Engineer: A phenylalanine, one of an adjacent pair on a helix, stands out on our target, the R3H domain-containing protein from Gongylonema pulchrum.

The target sequence is: MHKNAKDRHMLLQLEEHMIKLVKDPERNSQKFPAMSSYNRMLVHRVAAFFGLDHNVDQNGTAVVVNKTSHTRLFWTCL

The starting nanobody is: QVQLQESGGGLVQPGGSLRLSCTASESISSMILIGWYRQISGKERELVARIRILSGTLDYSDSVKGRFTITRDNTKNTVYLQMNSLKRGDTAVYYCNALLVRSNRVYDIWGQGTQVTVSS

Co-folded model of the target and the binder:
């Protein structure tokens, strides 16, 4: 994964969106803007890292990230 | 089952230093976030410092910037919170927290907490 300033900025934005999605009980999906195939690869990789489903839209240019039926938060307290 | 074990809390005078440790039962490299929250008596838990594992970015609350430093040692599956220039307002229970993915499930894991008391 590229580490230049542009890639780092994109990665930070993706991380923030995925964290918000995972923690928000009212939302099940996040659609990202149409983007280059390289940036779509970044979205796919971040979504996979978060354990989220990730598909492209009908036009093949935007990634939609969805919570699975198995996505949920678990608490461990000891 | 993923577990987090904190250590390093204790009693310290204002201006003093402590280093907290949090050891995970699994690799830190597979986590999404790992870091420290604290609960000051009578308040809600608040972020202190955390590492965003994928990007390597560090987040600090404004109240601790310049005084606290979070670091990690992947070979020991441990994150550290170096706490310098401690103030009475830093007195709290400090919790290690991790967000991780295991078998397509997202886990928000908390340690049991370690007490830090800053008192003269």

Analyst: Structures and outcomes here are all computed, by assessing modelled interfaces, and none is measured. Numbering runs sequentially along each chain, without an antibody scheme. Each mutant changes the template, meaning the best binder so far, and is compared with it.

Engineer: Take N104Q in CDR3. The starting design has no reliable pose, so Asn104 has no assignable partners. Is this mutant an improvement over the template?

Analyst: No, it's predicted to be on par, and the template stays. Gln104 brushes the target's Gly51, Thr68, His70 and Thr71. The amide reaches one carbon farther, apparently to little effect here.

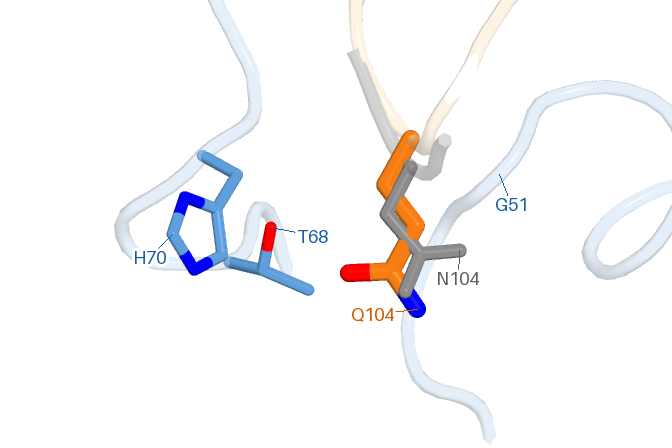
N104Q beside target Gly51, Thr68 and His70, with the old side chain gray, the new one orange and target residues blue. Throughout, dashed lines are the polar contacts of just the one model drawn; some don't hold up in repeat predictions, and the text doesn't count them.

Engineer: D108L replaces a CDR3 aspartate whose contacts are likewise unknown. Tighter or looser binding?

Analyst: Looser, by prediction. Trading the charge for a hydrophobic side chain leaves the pose unsettled, so no contact explains the decline.

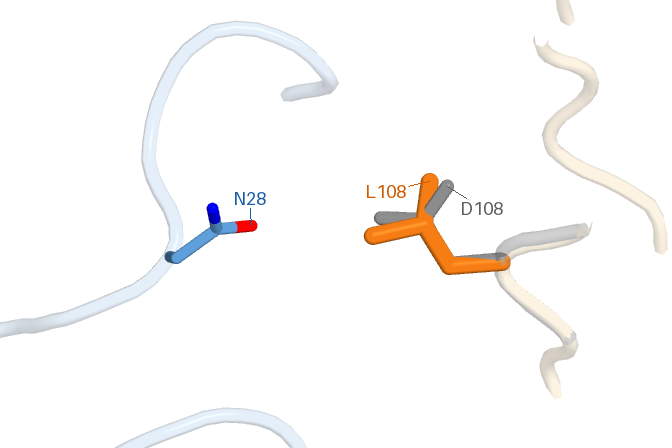
D108L near target Asn28, with the old binder laid onto the new pose.

Engineer: I32Y+S55T alters CDR1 and CDR2, again at residues without defined partners. Would it tighten or loosen the grip?

Analyst: Loosen it, the models suggest. There is still no dependable pose. Both changes add bulk, but neither can be blamed individually.

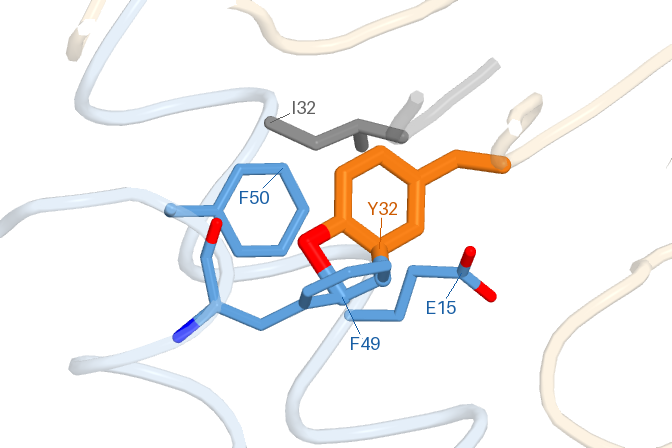
I32Y with target Glu15, Phe49 and Phe50.

Engineer: Ser103 in CDR3 has no established contacts either. Classify S103R as affinity-enhancing, affinity-reducing or neutral.

Analyst: Affinity-enhancing in the prediction, so it becomes the template. The binder now takes a defined pose, though Arg103 only grazes the target's His70. A long, positive side chain may suit this spot, but so faint a contact hardly explains the gain.

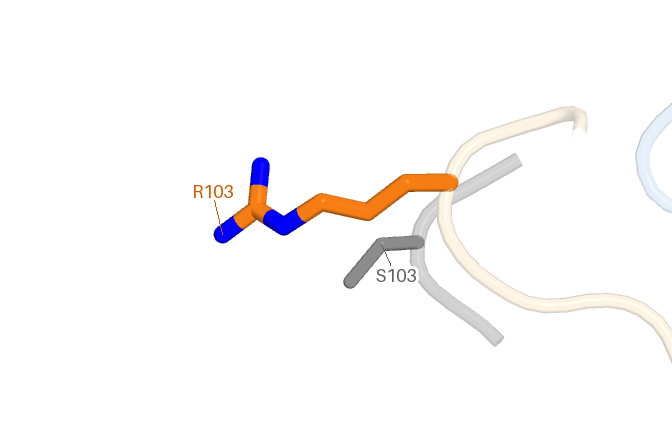
S103R, with no target residue close enough to be drawn.

Engineer: In that pose, Ser29 of CDR1 skims the target's Phe49, and Leu99 of CDR3 rests against target Lys23. Does S29D+L99V improve on the template?

Analyst: No, it's predicted to be a large step backward, and the pose becomes uncertain. A charge near an aromatic ring could be costly, as could shortening the side chain that meets Lys23. The two effects can't be separated.

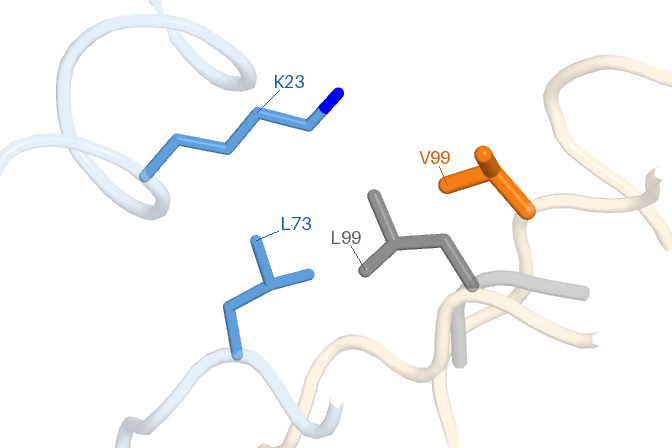
L99V with target Lys23 and Leu73.

Engineer: The binder's Asn104 lies against target Thr68, and its backbone hydrogen-bonds to target Thr71. Tighter or looser after N104D?

Analyst: Much looser, as computed, with no trustworthy pose. Aspartate is nearly the same shape as asparagine, so the likely trouble is its negative charge or the loss of the amide's hydrogen-bond donor beside this target loop.

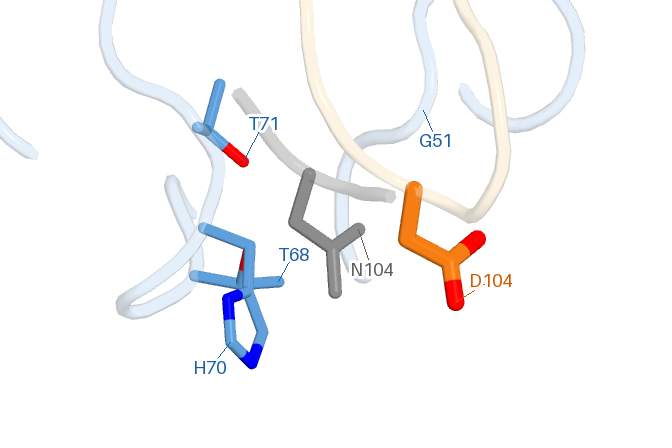
N104D with target Gly51, Thr68, His70 and Thr71.

Engineer: S55A+N104T changes that same asparagine along with Ser55, which hydrogen-bonds to the target's Glu15. Would the pair tighten or loosen the grip?

Analyst: It's expected to loosen it, and the binder no longer settles in one place. Alanine lacks the hydroxyl for that bond, while threonine branches close to the backbone and might disturb CDR3. Either could be responsible.

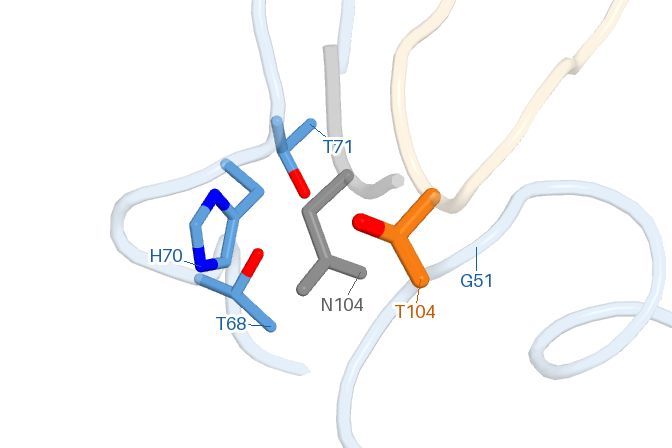
N104T with target Gly51, Thr68, His70 and Thr71.

Engineer: Two CDR3 residues meet the target's Phe74, Arg105 by packing and Asp108 through a hydrogen bond between backbones. How would you classify R105L+D108R?

Analyst: Strongly affinity-reducing, by prediction, and without a clear pose. A backbone bond needs no particular side chain, but rearranging the charges may alter the loop shape that presents it. Neither change is tested alone.

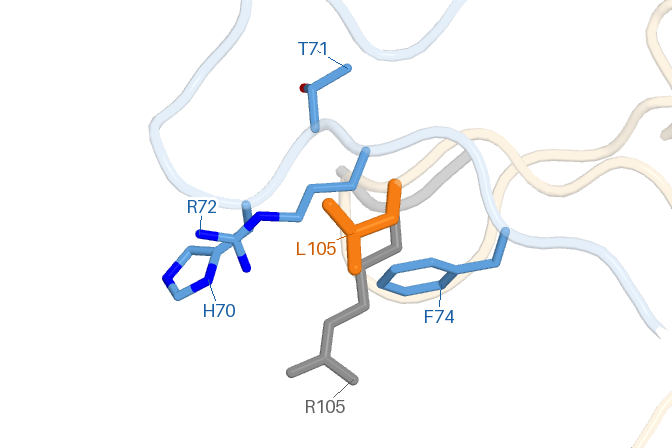
R105L laid onto the earlier design's pose, with target His70, Thr71, Arg72 and Phe74.

Engineer: Leu33 in CDR1 sits against the target's Ile19. Is L33V an improvement?

Analyst: No, it's modelled as a step backward. Val33 still meets Ile19, but the pose shifts. The binder's Ile32 moves from target Ile19 to Phe49, and its Arg52 gains a salt bridge to target Glu15 and a hydrogen bond to the backbone of target Leu12. Meanwhile, CDR3's Asn104 and Arg105 lose their packing against target Thr68 and Phe74, which may outweigh those gains.

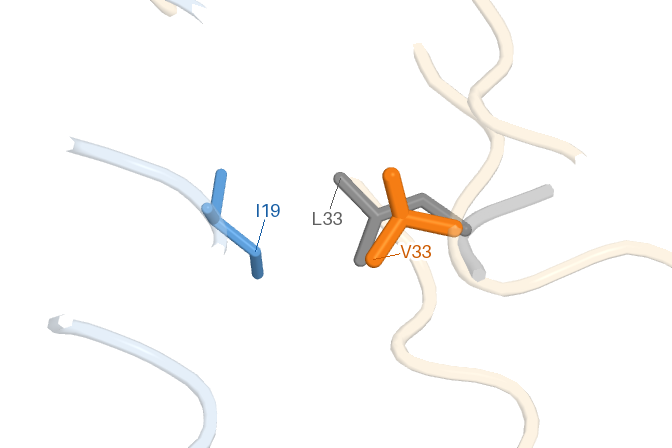
L33V with target Ile19.

Engineer: Leu54 in CDR2 nestles against the target's Val46 and Phe49, while Arg103 has just its glancing contact with target His70. Tighter or looser after L54P+R103L?

Analyst: Far looser in the models, with no reliable placement. Proline offers less hydrophobic reach and constrains the backbone, and leucine at 103 removes the arginine that helped earlier. Both could contribute, in unknown shares.

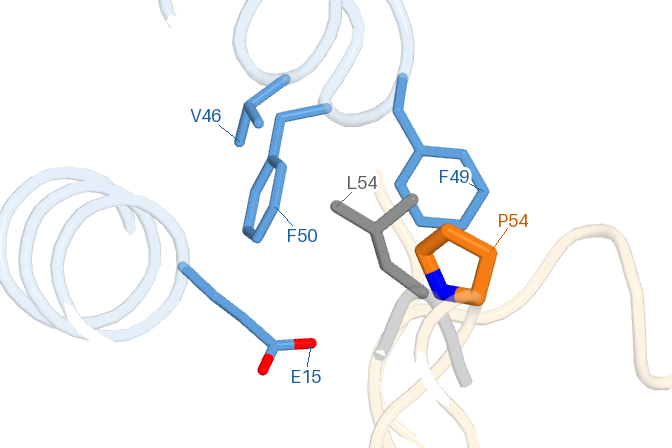
L54P laid onto the earlier design's pose, with target Glu15, Val46, Phe49 and Phe50.

Engineer: L33K puts lysine in place of the CDR1 leucine resting on target Ile19. Would it tighten or loosen the grip?

Analyst: Tighten it, the prediction says, and L33K joins S103R in the template. Lys33 only lightly touches target Glu15, Glu16 and Ile19, and the pose moves. The binder's Ile32 leaves Ile19 for target Glu15 and Phe49, and its Arg52 settles against target Leu12. Its Ser55 loses the bond to Glu15, and its Arg105 comes off Phe74. Unlike valine, lysine brings a positive charge toward two glutamates, which plausibly favors the new placement.

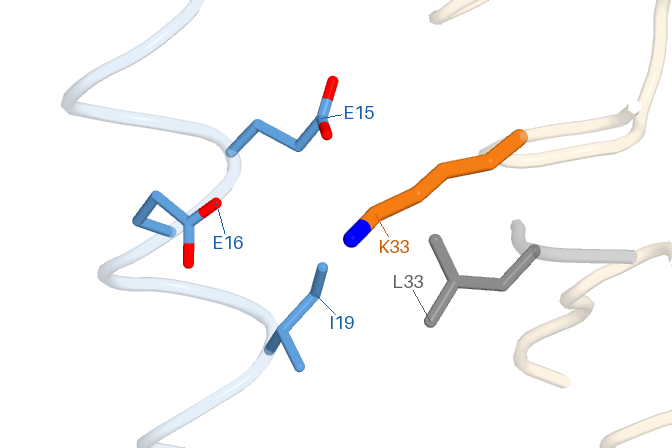
L33K with target Glu15, Glu16 and Ile19.

Engineer: In CDR2, Leu54 still lies on target Val46 and Phe49, and its backbone now hydrogen-bonds to target Lys3. Nearby, Thr57 leans on target Leu12. Where do you classify L54M+T57I?

Analyst: As sharply reducing the predicted affinity, and the pose is no longer well defined. Flexible methionine may fill the hydrophobic patch less snugly than branched leucine, while isoleucine removes a hydroxyl at 57. This mutant alone can't say which matters.

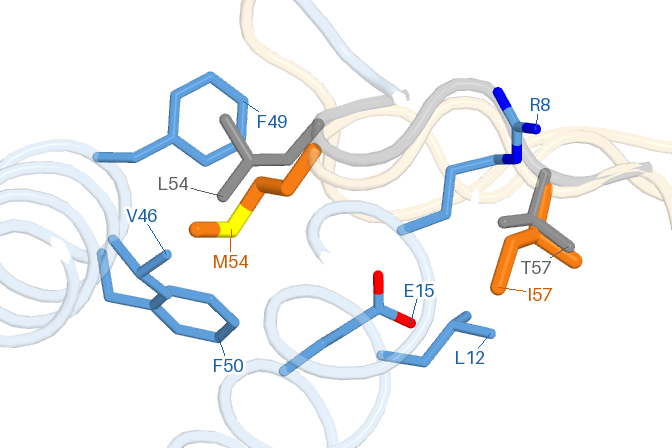
L54M+T57I laid onto the earlier design's pose, with target Arg8, Leu12, Val46 and Phe49.

Engineer: The template's Arg103 now rests against the target's Trp75. Is R103K an improvement?

Analyst: No, it's computed to be about level, so arginine stays. Lys103 lies against target His70 instead, and the binder's Lys33 gains a salt bridge to target Glu16. Either long, positive side chain seems acceptable at 103, and an added salt bridge need not bring a net gain.

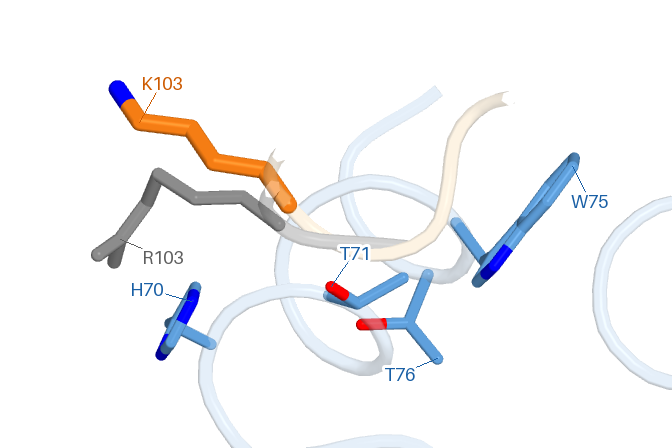
R103K with target His70, Thr71, Trp75 and Thr76.

Engineer: T57I+V106L changes the threonine on target Leu12 and a CDR3 valine that contacts target Val22 and Lys23. Tighter or looser?

Analyst: Tighter, as modelled, and both changes enter the template. Ile57 keeps Leu12 and adds target Arg8, while Leu106 keeps both partners and reaches target Ile19. Elsewhere, the binder's Ile32 leaves target Phe49, and its Val101 leaves target Val22. More hydrocarbon along the target helix probably helps, though neither change earns the credit alone. Since Ile57 is accommodated here, methionine becomes the likelier culprit in L54M+T57I.

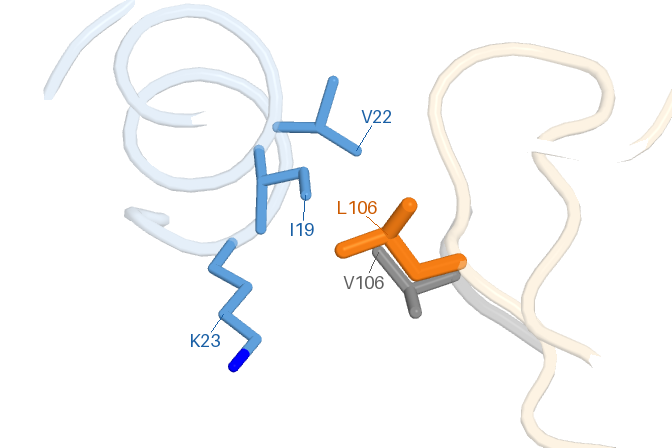
V106L with target Ile19, Val22 and Lys23.

Engineer: Arg52 in CDR2 lies on target Leu12 and forms salt bridges with target Glu15 and Glu16. Would R52K tighten or loosen the grip?

Analyst: Loosen it greatly, according to the prediction, and no convincing pose remains. Lysine keeps the charge, so charge alone appears insufficient. Arginine's longer reach and broad, flat guanidinium group probably let it engage the glutamates while covering the leucine. The same swap that is harmless at 103 is costly here.

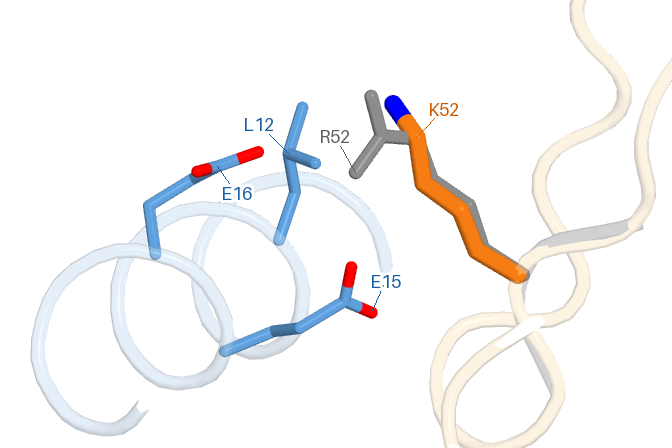
R52K laid onto the earlier design's pose, with target Leu12, Glu15 and Glu16.

Engineer: Ile53 in CDR2 has no consistent contact with the target. Asn104 now sits against target Lys67 and hydrogen-bonds to the backbone of target Thr68. Is I53T+N104Q enhancing, reducing or neutral?

Analyst: It's predicted to be affinity-enhancing, and the template takes both changes. Thr53 finds no lasting partner either. Gln104 hydrogen-bonds to the backbones of target Gly51 and Thr68 and to the Thr68 side chain, and fits against target Leu52, Lys67 and Thr68. The binder's Arg52 gives up its bridge to Glu16. The longer amide is an appealing explanation, but N104Q alone is neutral in the starting design. Its value may depend on the present pose, or Thr53 may help indirectly.

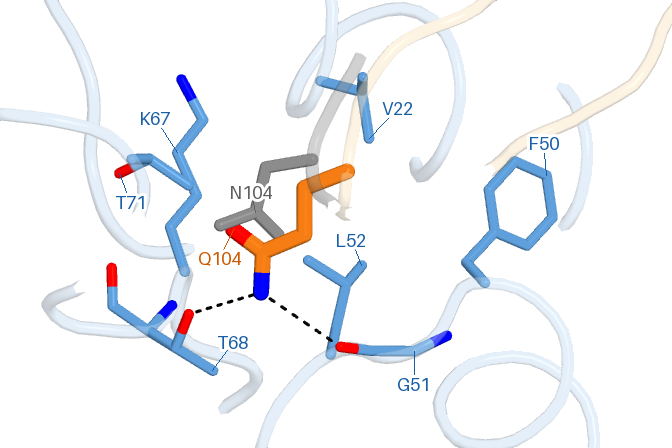
N104Q with target Gly51, Leu52, Lys67 and Thr68.

Engineer: I57T+Q104N restores two original residues, replacing the isoleucine on target Arg8 and Leu12 and the glutamine between target Gly51 and Thr68. Is that an improvement?

Analyst: No, it's a computed step backward. Thr57 holds Leu12 but not Arg8. Asn104 keeps Lys67 and both hydrogen bonds to Thr68, but loses Gly51, Leu52 and the packing against Thr68. The binder's Ser55 picks up target Leu12, apparently without making up the difference. With Thr53 still present, this suggests that at least one of Ile57 and Gln104 contributes.

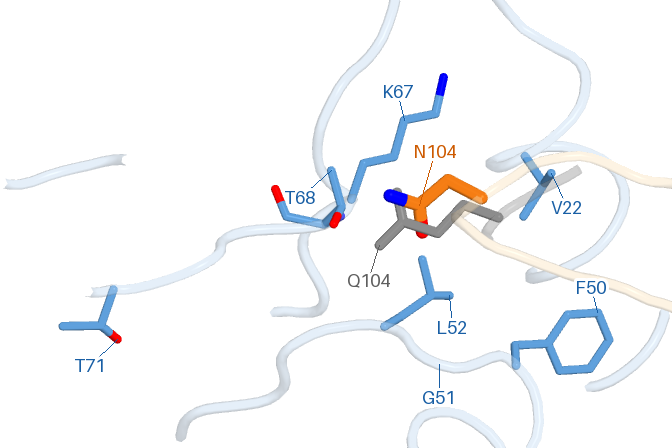
Q104N with target Gly51, Leu52, Lys67 and Thr68.

Engineer: L54Y+Q104S changes that same glutamine together with Leu54, whose partner is now target Phe49. Tighter or looser?

Analyst: Much looser is the expectation, and the pose is unresolved. Serine is probably too short to span Gly51 and Thr68, and tyrosine may be too bulky or polar for the space beside Phe49. The blame can't be divided.

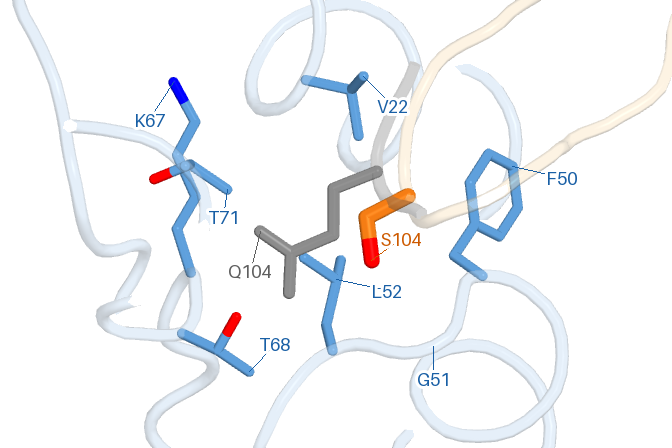
Q104S laid onto the earlier design's pose, with target Gly51, Leu52, Lys67 and Thr68.

Engineer: Which design comes out best overall?

Analyst: The template carrying L33K+I53T+T57I+S103R+N104Q+V106L. It is predicted to bind far better than the start, and its interface is modelled with confidence.

Its sequence is: QVQLQESGGGLVQPGGSLRLSCTASESISSMIKIGWYRQISGKERELVARIRTLSGILDYSDSVKGRFTITRDNTKNTVYLQMNSLKRGDTAVYYCNALLVRRQRLYDIWGQGTQVTVSS

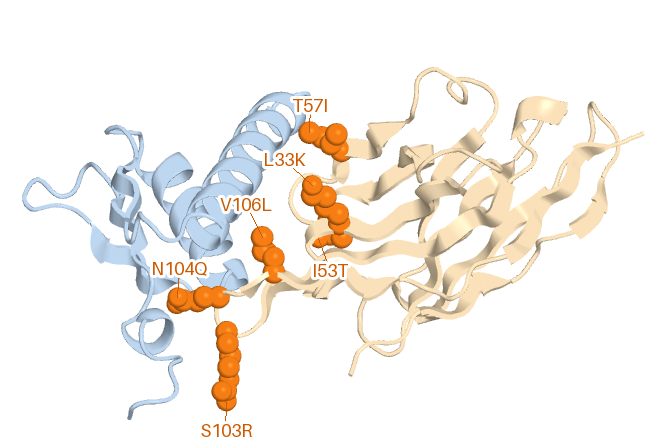
The whole final complex, with the target pale blue, the binder pale orange and side chains that differ from the start as orange spheres.

Engineer: So what does this target want from a binder?

Analyst: The predictions favor branched hydrophobic side chains along its helices. The binder's Ile57 covers target Arg8 and Leu12, and its Leu106 covers target Ile19, Val22 and Lys23. At the target's phenylalanine pair, the binder's Leu54 meets Phe49, while its Ile32 and Val101 meet Phe50. Ile32 also lies against target Glu15, and the small Ser55 against target Leu11.

They also favor two polar anchors: arginine at 52, bridging to target Glu15 while resting on Leu12, and, in this pose, glutamine at 104, bonding to target Gly51 and Thr68. Lysine at 33 and a long, positive residue at 103 help too, though neither is a main contact in the final interface.

The models disfavor lysine at 52, valine at 33, aspartate at 104 and, in the starting design, leucine at 108. Every mutant that replaces Leu54, or puts serine or threonine at 104, also fares worse, although each carries a second change, so those warnings are less certain.